Designing an antibody Fv against a Bacillaceae monooxygenase

The target was an antibiotic biosynthesis monooxygenase from Bacillaceae, or possibly one domain of it.

Target sequence: MKPITINAIMTAKPGMEDNLFQEMQKMVAPSRAEKGCEEYTLHQSVEQEGVFVFYETWQDEEALKEHVATKHYQNYRRKIESLVEKREVYRLTKV

Starting Fv, with heavy (H:) and light (L:) chains each numbered sequentially: VH: QVQLVQSGAEVKKPGASVKVSCKAFGYNFTDYFYHWVRQAPGQGLEWVGWIYPHFNLTNYAQKFQGRVTMTRDTSISTAYMELSRLRSDDTAVYYCARNSEGYGNGLVLPYWGQGTMVTVSS VL: DIQMTQSPSSVSASVGDRVTIACRASQSIDDDLNWYQQRPGKAPQLLIYAASNLVSGVPSRFSGSGSGTDFTLTINSLQPEDFATYYCQQAYGTSATFGGGTKLEIK

Backbone model:
């Protein structure tokens, strides 16, 4: 099995920084409870207010498929649609 | 406004392949699941699989594993389904469908394309 | 795969009737059950998601209930435009399965 790393970088719309942070915080516990989740941590930028990052590690591709199909992931996507100015998500492998 | 526009009807011989396209309009293409569902004449709906374009993740029904390939071209907001080694019982209307983040999980399908008729005959 | 058994395969009813369609899963799927309407020659249309949530714009005469393995779609006060085929669909996990469909015919 080949672990998958995700960096998900979210830039809040002006004035939505706290709202975005709260929605991203709600994702941490449910995501960590998923069987295939190896890491799920929320970071914030020290340089730019309203920039937050999920650092995620999934056991394999099947674990990632399960994650994106979950109710908590889909609900999160709905909730942040009006809060996010820019979303950058990278699927990475360790080198 | 969500709109899914599919490629036109295809007529194929047994043993050939067909590739059906589904072009998405009016939203962020990569953030949604694109499902393929087929319906043989006079028959019910049959789920083929999905693609999640952002990560290029695919999931296929066991029945189609090894014959179906789902791909996408993010530059033109288009999902594809290719079915190989066609046989007469693959004759069906092939629909693409998309989930919405407001309707539960990624397998709830509020948005559907118009369908593409694929006819396999010798 | 999770198998979905839908009954009856067809039903004849009159305008104004109450119609109930059943769907059974081969294993528990919690409330991850959706209902679709398909009119002849048209793509399916989502009516209900997560067993009981009515999609915006769908008439209130449609309702869904159930959890686990047994689910129902109910149409109160049947209208002429409700003549269609109805499908349940499990949405549990990462794969989907449709029921065999129920054709609703107007007497």
């Amino acid at each position: 099995m080949k672990p998958i790393t995700i960096n998900a970088i979210m830039t809040a719309k002006p004035g939505m920084e706290d709202n975005l942070f709260q929605e991203m915080q709600k994702m941490v516990a449910p995501s960590r409870a998923e069987k295939g989740c190896e890491e799920y941590t929320l970071h914030q930028s020290v340089e730019q207010e309203g920039v937050f990052v999920f650092y995620e590690t999934w056991q394999d591709e099947e674990a990632l498929k399960e994650h994106v199909a979950t109710k908590h992931y889909q609900n999160y996507r709905r909730k942040i649609e009006s809060l996010v100015e820019k979303r950058e998500v990278y699927r990475l492998t360790k080198v | 406004q969500v709109q899914l526009v599919q490629s036109g009807a295809e007529v194929k011989k047994p043993g050939a392949s067909v590739k059906v396209s589904c072009k998405a309009f009016g939203y962020n293409f990569t953030d949604y699941f694109y499902h393929w569902v087929r319906q043989a004449p006079g028959q019910g709906l049959e789920w083929v699989g999905w693609i999640y374009p952002h990560f290029n993740l695919t999931n296929y029904a066991q029945k189609f594993q090894g014959r179906v390939t789902m791909t996408r071209d993010t530059s033109i907001s288009t999902a594809y389904m290719e079915l190989s080694r066609l046989r007469s019982d693959d004759t069906a209307v092939y629909y693409c469908a998309r989930n919405s983040e407001g309707y539960g999980n990624g397998l709830v399908l509020p948005y559907w394309g118009q369908g593409t008729m694929v006819t396999v005959s010798s | 795969d999770i198998q979905m058994t839908q009954s009856p395969s067809s039903v004849s009813a009159s305008v104004g009737d109450r119609v109930t369609i059943a769907c059974r899963a081969s294993q528990s799927i919690d409330d991850d059950l959706n209902w679709y309407q398909q009119r002849p020659g048209k793509a399916p249309q989502l009516l209900i998601y997560a067993a009981s949530n009515l999609v915006s714009g769908v008439p209130s005469r449609f309702s869904g209930s159930g959890s686990g393995t047994d689910f129902t779609l109910t149409i109160n006060s049947l209208q002429p435009e409700d003549f269609a085929t109805y499908y349940c669909q499990q949405a549990y996990g990462t794969s989907a399965t449709f029921g065999g469909g129920t054709k609703l015919e107007i007497k």

None of these binders was made or tested, so every structure and binding effect is a prediction.

1. The first variant combined H:L57Y/G104L. H:Leu57, in CDR-H2, lay against the target's Glu61, Leu64 and Lys65 (target residues carry no prefix), while H:Gly104, in CDR-H3, only grazed Gln74. Predicted affinity decreased sharply. No reliable pose emerged, so there were no new contacts to interpret, and neither substitution could be blamed alone.

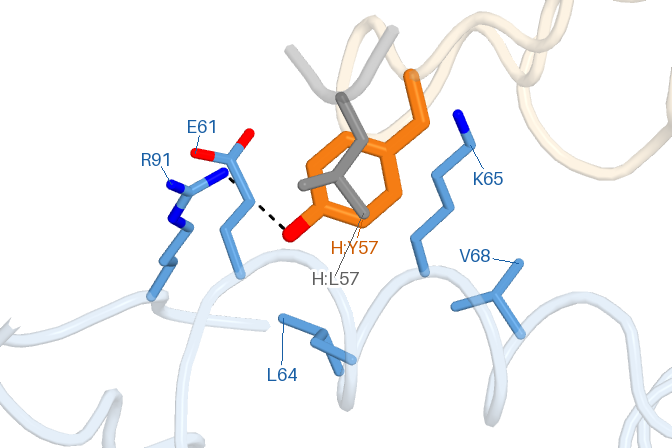
H:L57Y near Glu61, Leu64 and Lys65, with the old side chain gray, the new one orange and target residues blue. Here and below, any dashes link polar atoms that lie close in one sampled model; only those that persist from model to model count as bonds in the text.

2. Next came H:G106L, at a CDR-H3 glycine whose backbone hydrogen-bonded to that of Ala69. The predicted gain was large, and this became the running best. Leucine packed against Val68 and Ala69, and H:Trp50 also reached Val68, while hydrogen bonds rearranged elsewhere. Covering this nonpolar patch of helix, which glycine has no side chain to do, probably drove the gain.

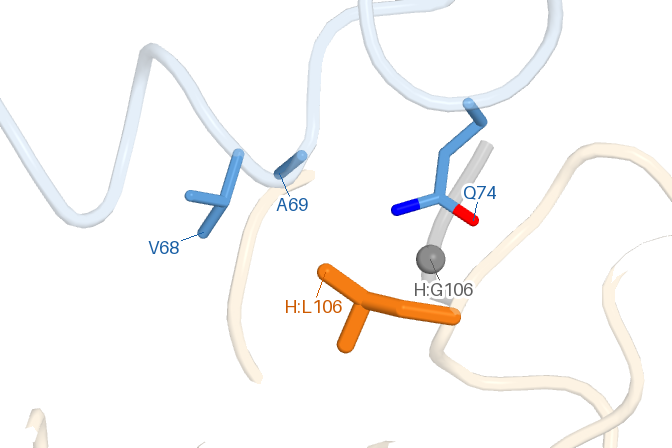
H:G106L beside Val68, Ala69 and Gln74.

3. H:L106V then shortened the leucine resting on Val68 and Ala69. It was computed to be strongly unfavorable. Valine touched Gln74 instead, and H:Trp50 lost Val68. Apparently being hydrophobic was not enough; the side chain also needed to reach the patch.

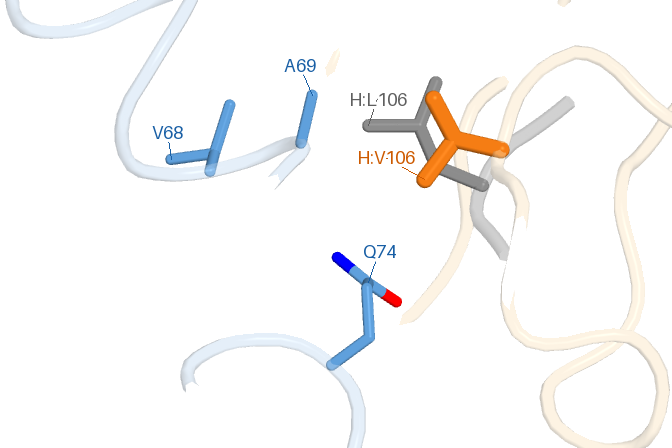
H:L106V beside Val68, Ala69 and Gln74.

4. H:L57H replaced a leucine that now contacted Val68 as well as Glu61, Leu64 and Lys65. The result was a large predicted loss. The complex could not be modelled with confidence, so we can only suppose that a polar ring suited this largely aliphatic contact poorly.

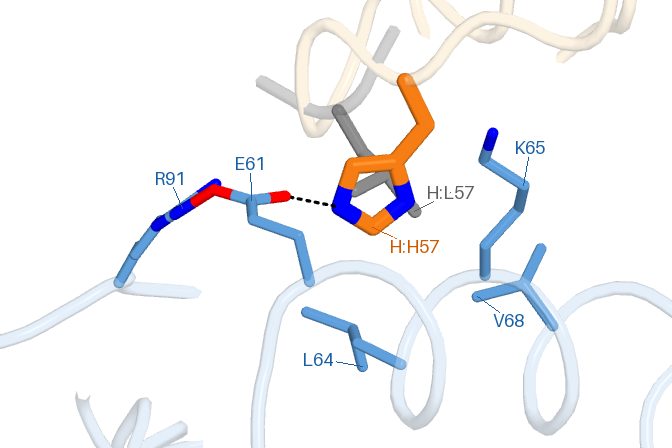
H:L57H near Glu61, Leu64, Lys65 and Val68.

5. Over in CDR-H1, H:D31Y replaced an aspartate that formed salt bridges with Arg77 and Arg87. Predicted affinity was essentially unchanged, and the running best stayed. Tyrosine lay against Ile80, Glu81 and Arg87, with a backbone hydrogen bond to Arg77. The new packing may have repaid the lost charge pairing.

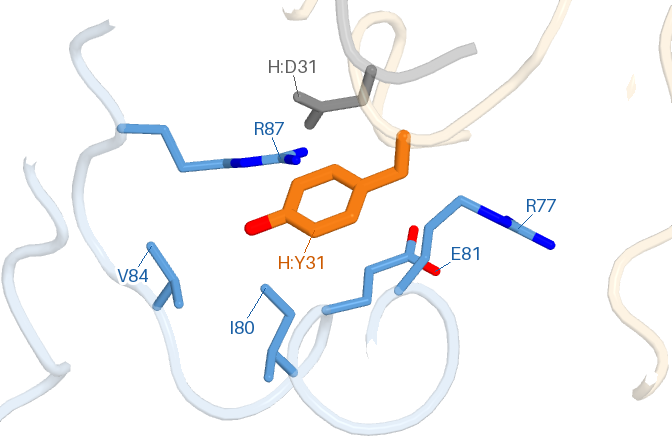
H:D31Y among Arg77, Ile80, Glu81 and Arg87.

6. H:L57V trimmed the leucine spanning Glu61, Leu64, Lys65 and Val68. This was expected to hurt binding. Valine kept only Leu64 and Lys65, and H:Leu106 also slipped off Val68. The shorter side chain presumably covered too little of the helix.

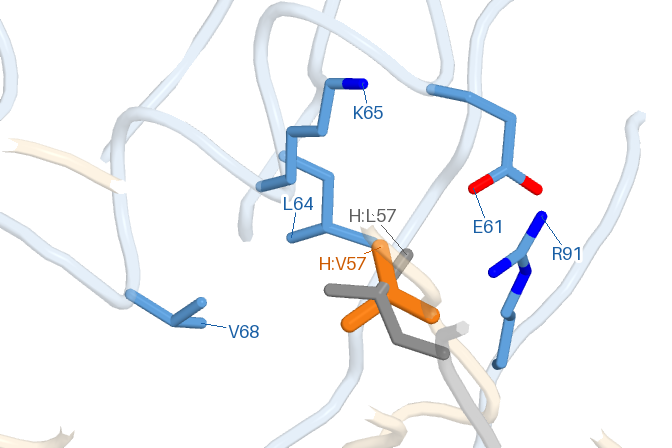
H:L57V near Glu61, Leu64, Lys65 and Val68.

7. H:D31K reversed the charge of the aspartate paired with Arg77 and Arg87. Predicted affinity decreased. Lysine found a salt bridge of its own, to Glu81, but that seemingly could not offset giving up the arginines and placing a positive charge near them.

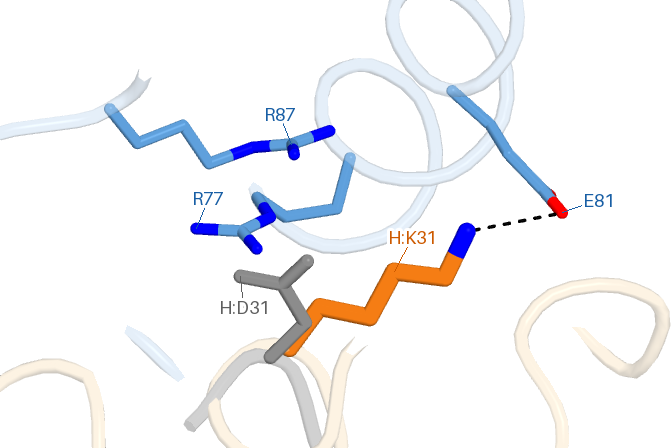
H:D31K with Arg77, Glu81 and Arg87.

8. H:Y52D/H54Q changed two CDR-H2 rings. H:Tyr52 had packed against Val68 and Tyr73 and hydrogen-bonded to Tyr73 and Arg77; H:His54 had rested on Arg87 and Val89. The pair was predicted to be harmful. H:Asp52 formed a salt bridge with Arg77, but H:Asp31 lost its own, while H:Gln54 touched Arg77 and Arg87. Lost nonpolar contact was a plausible cause, though the substitutions were not separated.

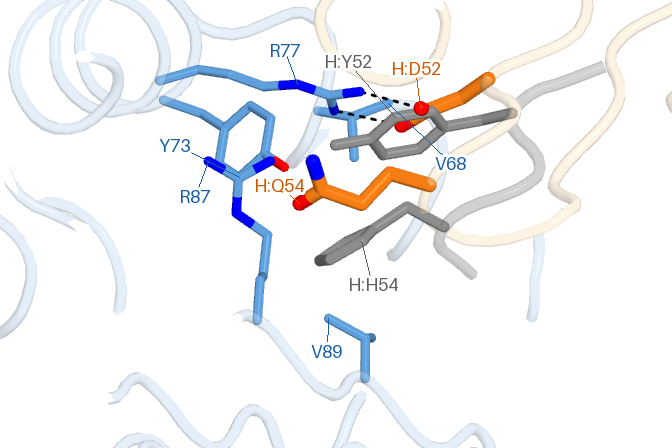
H:Y52D/H54Q with Val68, Tyr73, Arg77, Arg87 and Val89.

9. H:L57W/N59W replaced the leucine on Glu61, Leu64, Lys65 and Val68, along with an asparagine hydrogen-bonded to Lys65. A large predicted loss followed. H:Trp57 kept the leucine's partners and added a hydrogen bond to Glu61, while H:Trp59 merely leaned on Lys65. Elsewhere, H:Phe33 and H:Trp50 left Val68, and H:Asp31 lost its bridge to Arg77, suggesting that the added bulk displaced its neighbours.

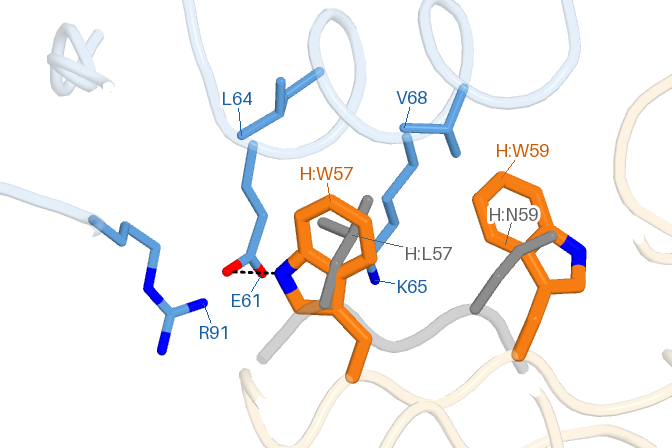
H:L57W/N59W near Glu61, Leu64, Lys65 and Val68.

10. H:E101I/L106P altered CDR-H3 twice. H:Glu101 had bridged to Arg77 and touched Arg78, close to the like-charged Glu81, while H:Leu106 had covered Val68 and Ala69. The combination was computed to be highly unfavorable. Isoleucine retained only Arg78, and proline, like valine earlier, touched Gln74 instead of the nonpolar patch. That resemblance cast suspicion on proline without isolating it.

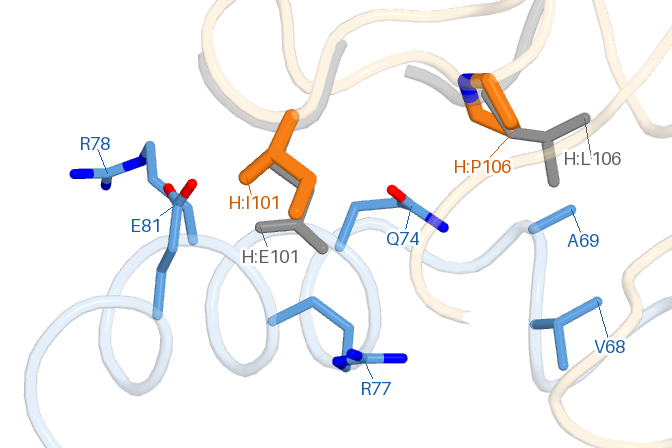
H:E101I/L106P with Val68, Ala69, Gln74, Arg77 and Arg78.

11. H:D31E/L:T94W involved both chains: the aspartate paired with Arg77 and Arg87, and a CDR-L3 threonine lying against Lys65 and Glu66. Predicted affinity decreased steeply. Glutamate preserved the salt bridges and tryptophan added Ala69, but H:Trp50 lost Lys65 and Val68. Crowding by the new tryptophan was one possible reason, although the longer acid could also have contributed.

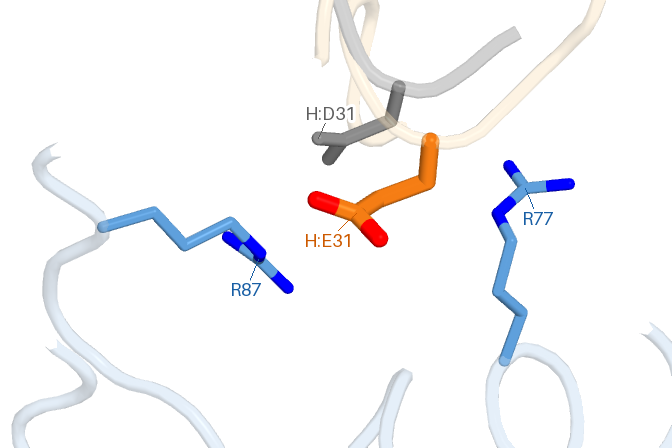
H:D31E with Arg77 and Arg87.

12. H:L57W, now alone, enlarged the leucine on Glu61, Leu64, Lys65 and Val68. It was predicted to be harmful, though less so than with H:N59W alongside. Tryptophan again hydrogen-bonded to Glu61, but H:Asp31 lost its salt bridges and H:Phe33 left Val68. A richer local contact apparently came at the expense of the wider fit.

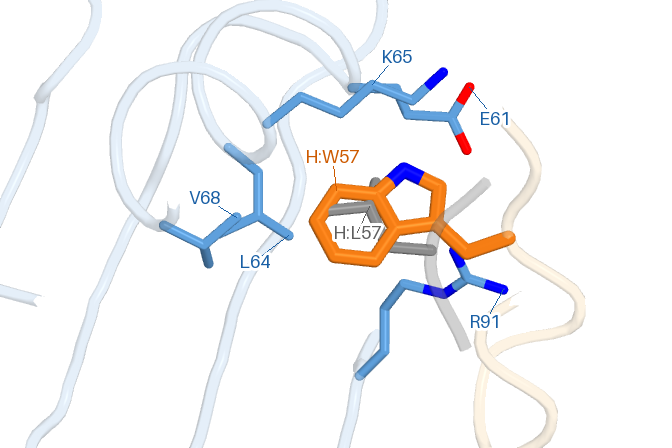
H:L57W near Glu61, Leu64, Lys65 and Val68.

13. H:F55I/G104E replaced a CDR-H2 phenylalanine touching Ile6, Leu64, Val68 and Val89, and the glycine that skimmed Gln74. Predicted affinity increased, and both substitutions entered the running best. Isoleucine kept Leu64 and Val89. Glutamate lay along Gln74, Asn75 and Arg78, hydrogen-bonding to Asn75 and forming a salt bridge with Arg78. Those polar contacts offered a plausible explanation, but the credit belonged to the pair.

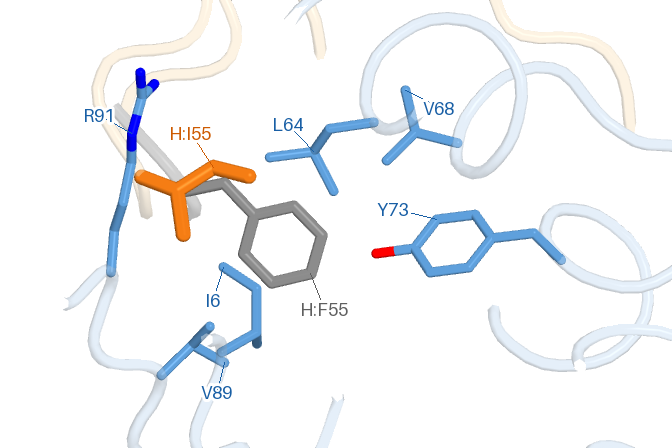
H:F55I among Ile6, Leu64, Val68 and Val89.

14. H:H54I exchanged the histidine resting on the strand residues Arg87 and Val89. This was computed to be favorable and was carried forward. Isoleucine kept the same partners, and the backbone of neighbouring H:Ile55 gained a hydrogen bond to Arg91. An aliphatic side chain may have sat better against Val89 and the hydrocarbon stem of Arg87.

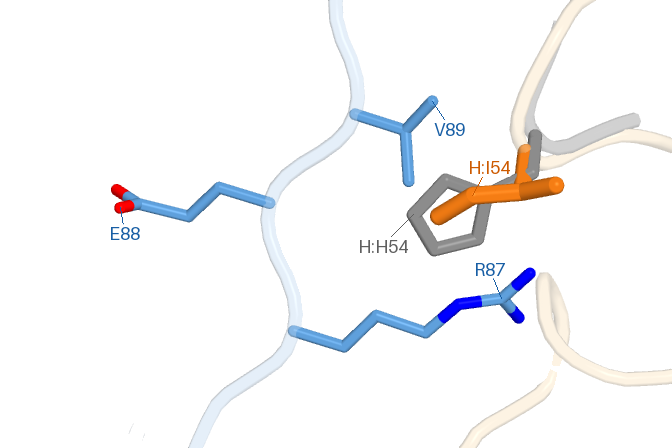
H:H54I beside Arg87, Glu88 and Val89.

15. H:I55W put a large ring where isoleucine touched Leu64 and Val89. It was predicted to be harmless but no help, so the running best kept isoleucine. Tryptophan additionally reached Ile6, His67, Val68 and Tyr73, while the backbone hydrogen bond to Arg91 disappeared. The two effects may have cancelled.

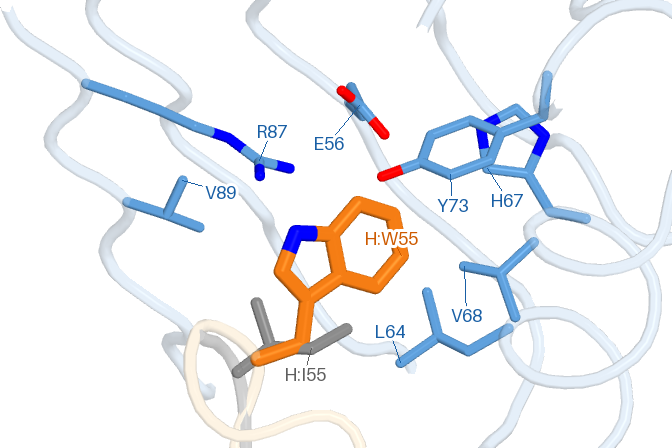
H:I55W among Leu64, His67, Val68, Tyr73 and Val89.

16. H:D31R/L:T94W revisited the aspartate bridging Arg77 and Arg87 and the threonine on Lys65 and Glu66. Together they were expected to hurt binding. Arginine paired with Glu81 but sat near Arg77, and tryptophan kept the threonine's partners while H:Trp50 again lost Lys65. Repulsion, crowding or both could have been responsible. The contacts did not explain why the loss was milder than with H:Glu31.

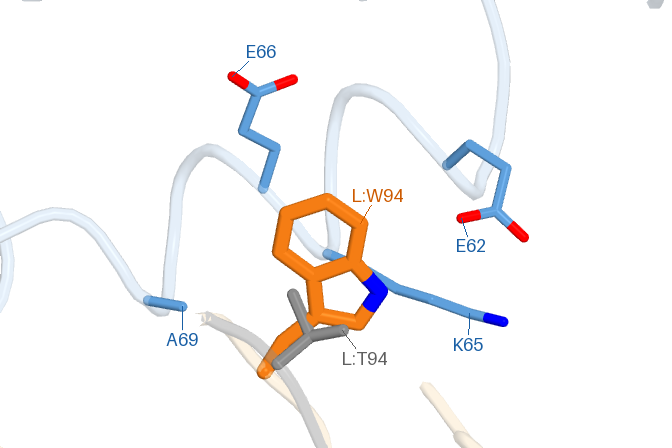
L:T94W near Glu62, Lys65, Glu66 and Ala69.

17. H:E101I, by itself, removed the glutamate that bridged to Arg77, touched Arg78 and lay near Glu81. Predicted affinity held about level, and the substitution was not kept. Isoleucine contacted only Arg78, so relief from repulsion may have balanced the lost salt bridge. This pointed further toward proline as the problem in variant 10, although the background had since changed.

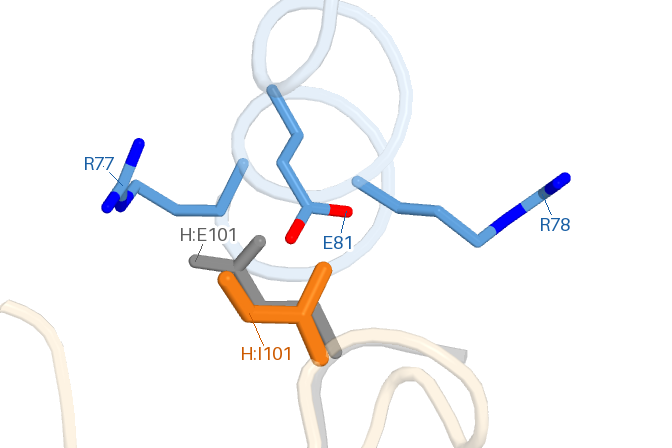
H:E101I with Arg77, Arg78 and Glu81.

The overall best was variant 14, carrying H:H54I/F55I/G104E/G106L, with a confidently modelled interface and a large predicted gain over the start.

Its sequence: VH: QVQLVQSGAEVKKPGASVKVSCKAFGYNFTDYFYHWVRQAPGQGLEWVGWIYPIINLTNYAQKFQGRVTMTRDTSISTAYMELSRLRSDDTAVYYCARNSEGYENLLVLPYWGQGTMVTVSS VL: DIQMTQSPSSVSASVGDRVTIACRASQSIDDDLNWYQQRPGKAPQLLIYAASNLVSGVPSRFSGSGSGTDFTLTINSLQPEDFATYYCQQAYGTSATFGGGTKLEIK

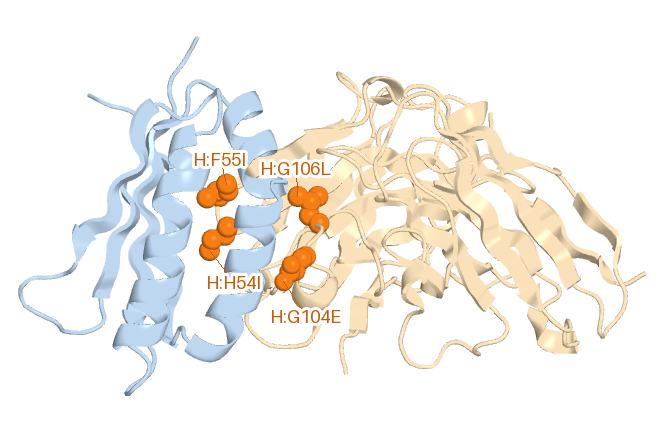
The whole final complex, with the target pale blue, the binder pale orange and the side chains that differ from the start as orange spheres.

So what did this target want from a binder? Above all, the predictions favored leucines fitted to its helical surface: H:Leu106 over Val68 and Ala69, and H:Leu57 against Glu61, Leu64 and Lys65. The aromatics H:Phe33, H:Trp50 and H:Tyr52 packed on the same region. Toward the strand, the predictions preferred isoleucine to histidine at H:54, while H:55 accepted either isoleucine or tryptophan.

Around these nonpolar contacts, the favored design met basic residues with acids: H:Asp31 with Arg77 and Arg87, H:Glu104 with Arg78, and L:Asp32 with Lys71. Not every salt bridge seemed essential, since tyrosine at H:31 and isoleucine at H:101 were each tolerated.

The predictions argued against shrinking H:57 or giving it a ring, shortening H:106, and putting a positive charge at H:31. They also disfavored H:Y52D/H54Q and the combinations containing H:Pro106, H:Trp59 or L:Trp94. Extra contacts from a bulky residue brought no predicted benefit unless the rest of the interface could accommodate them.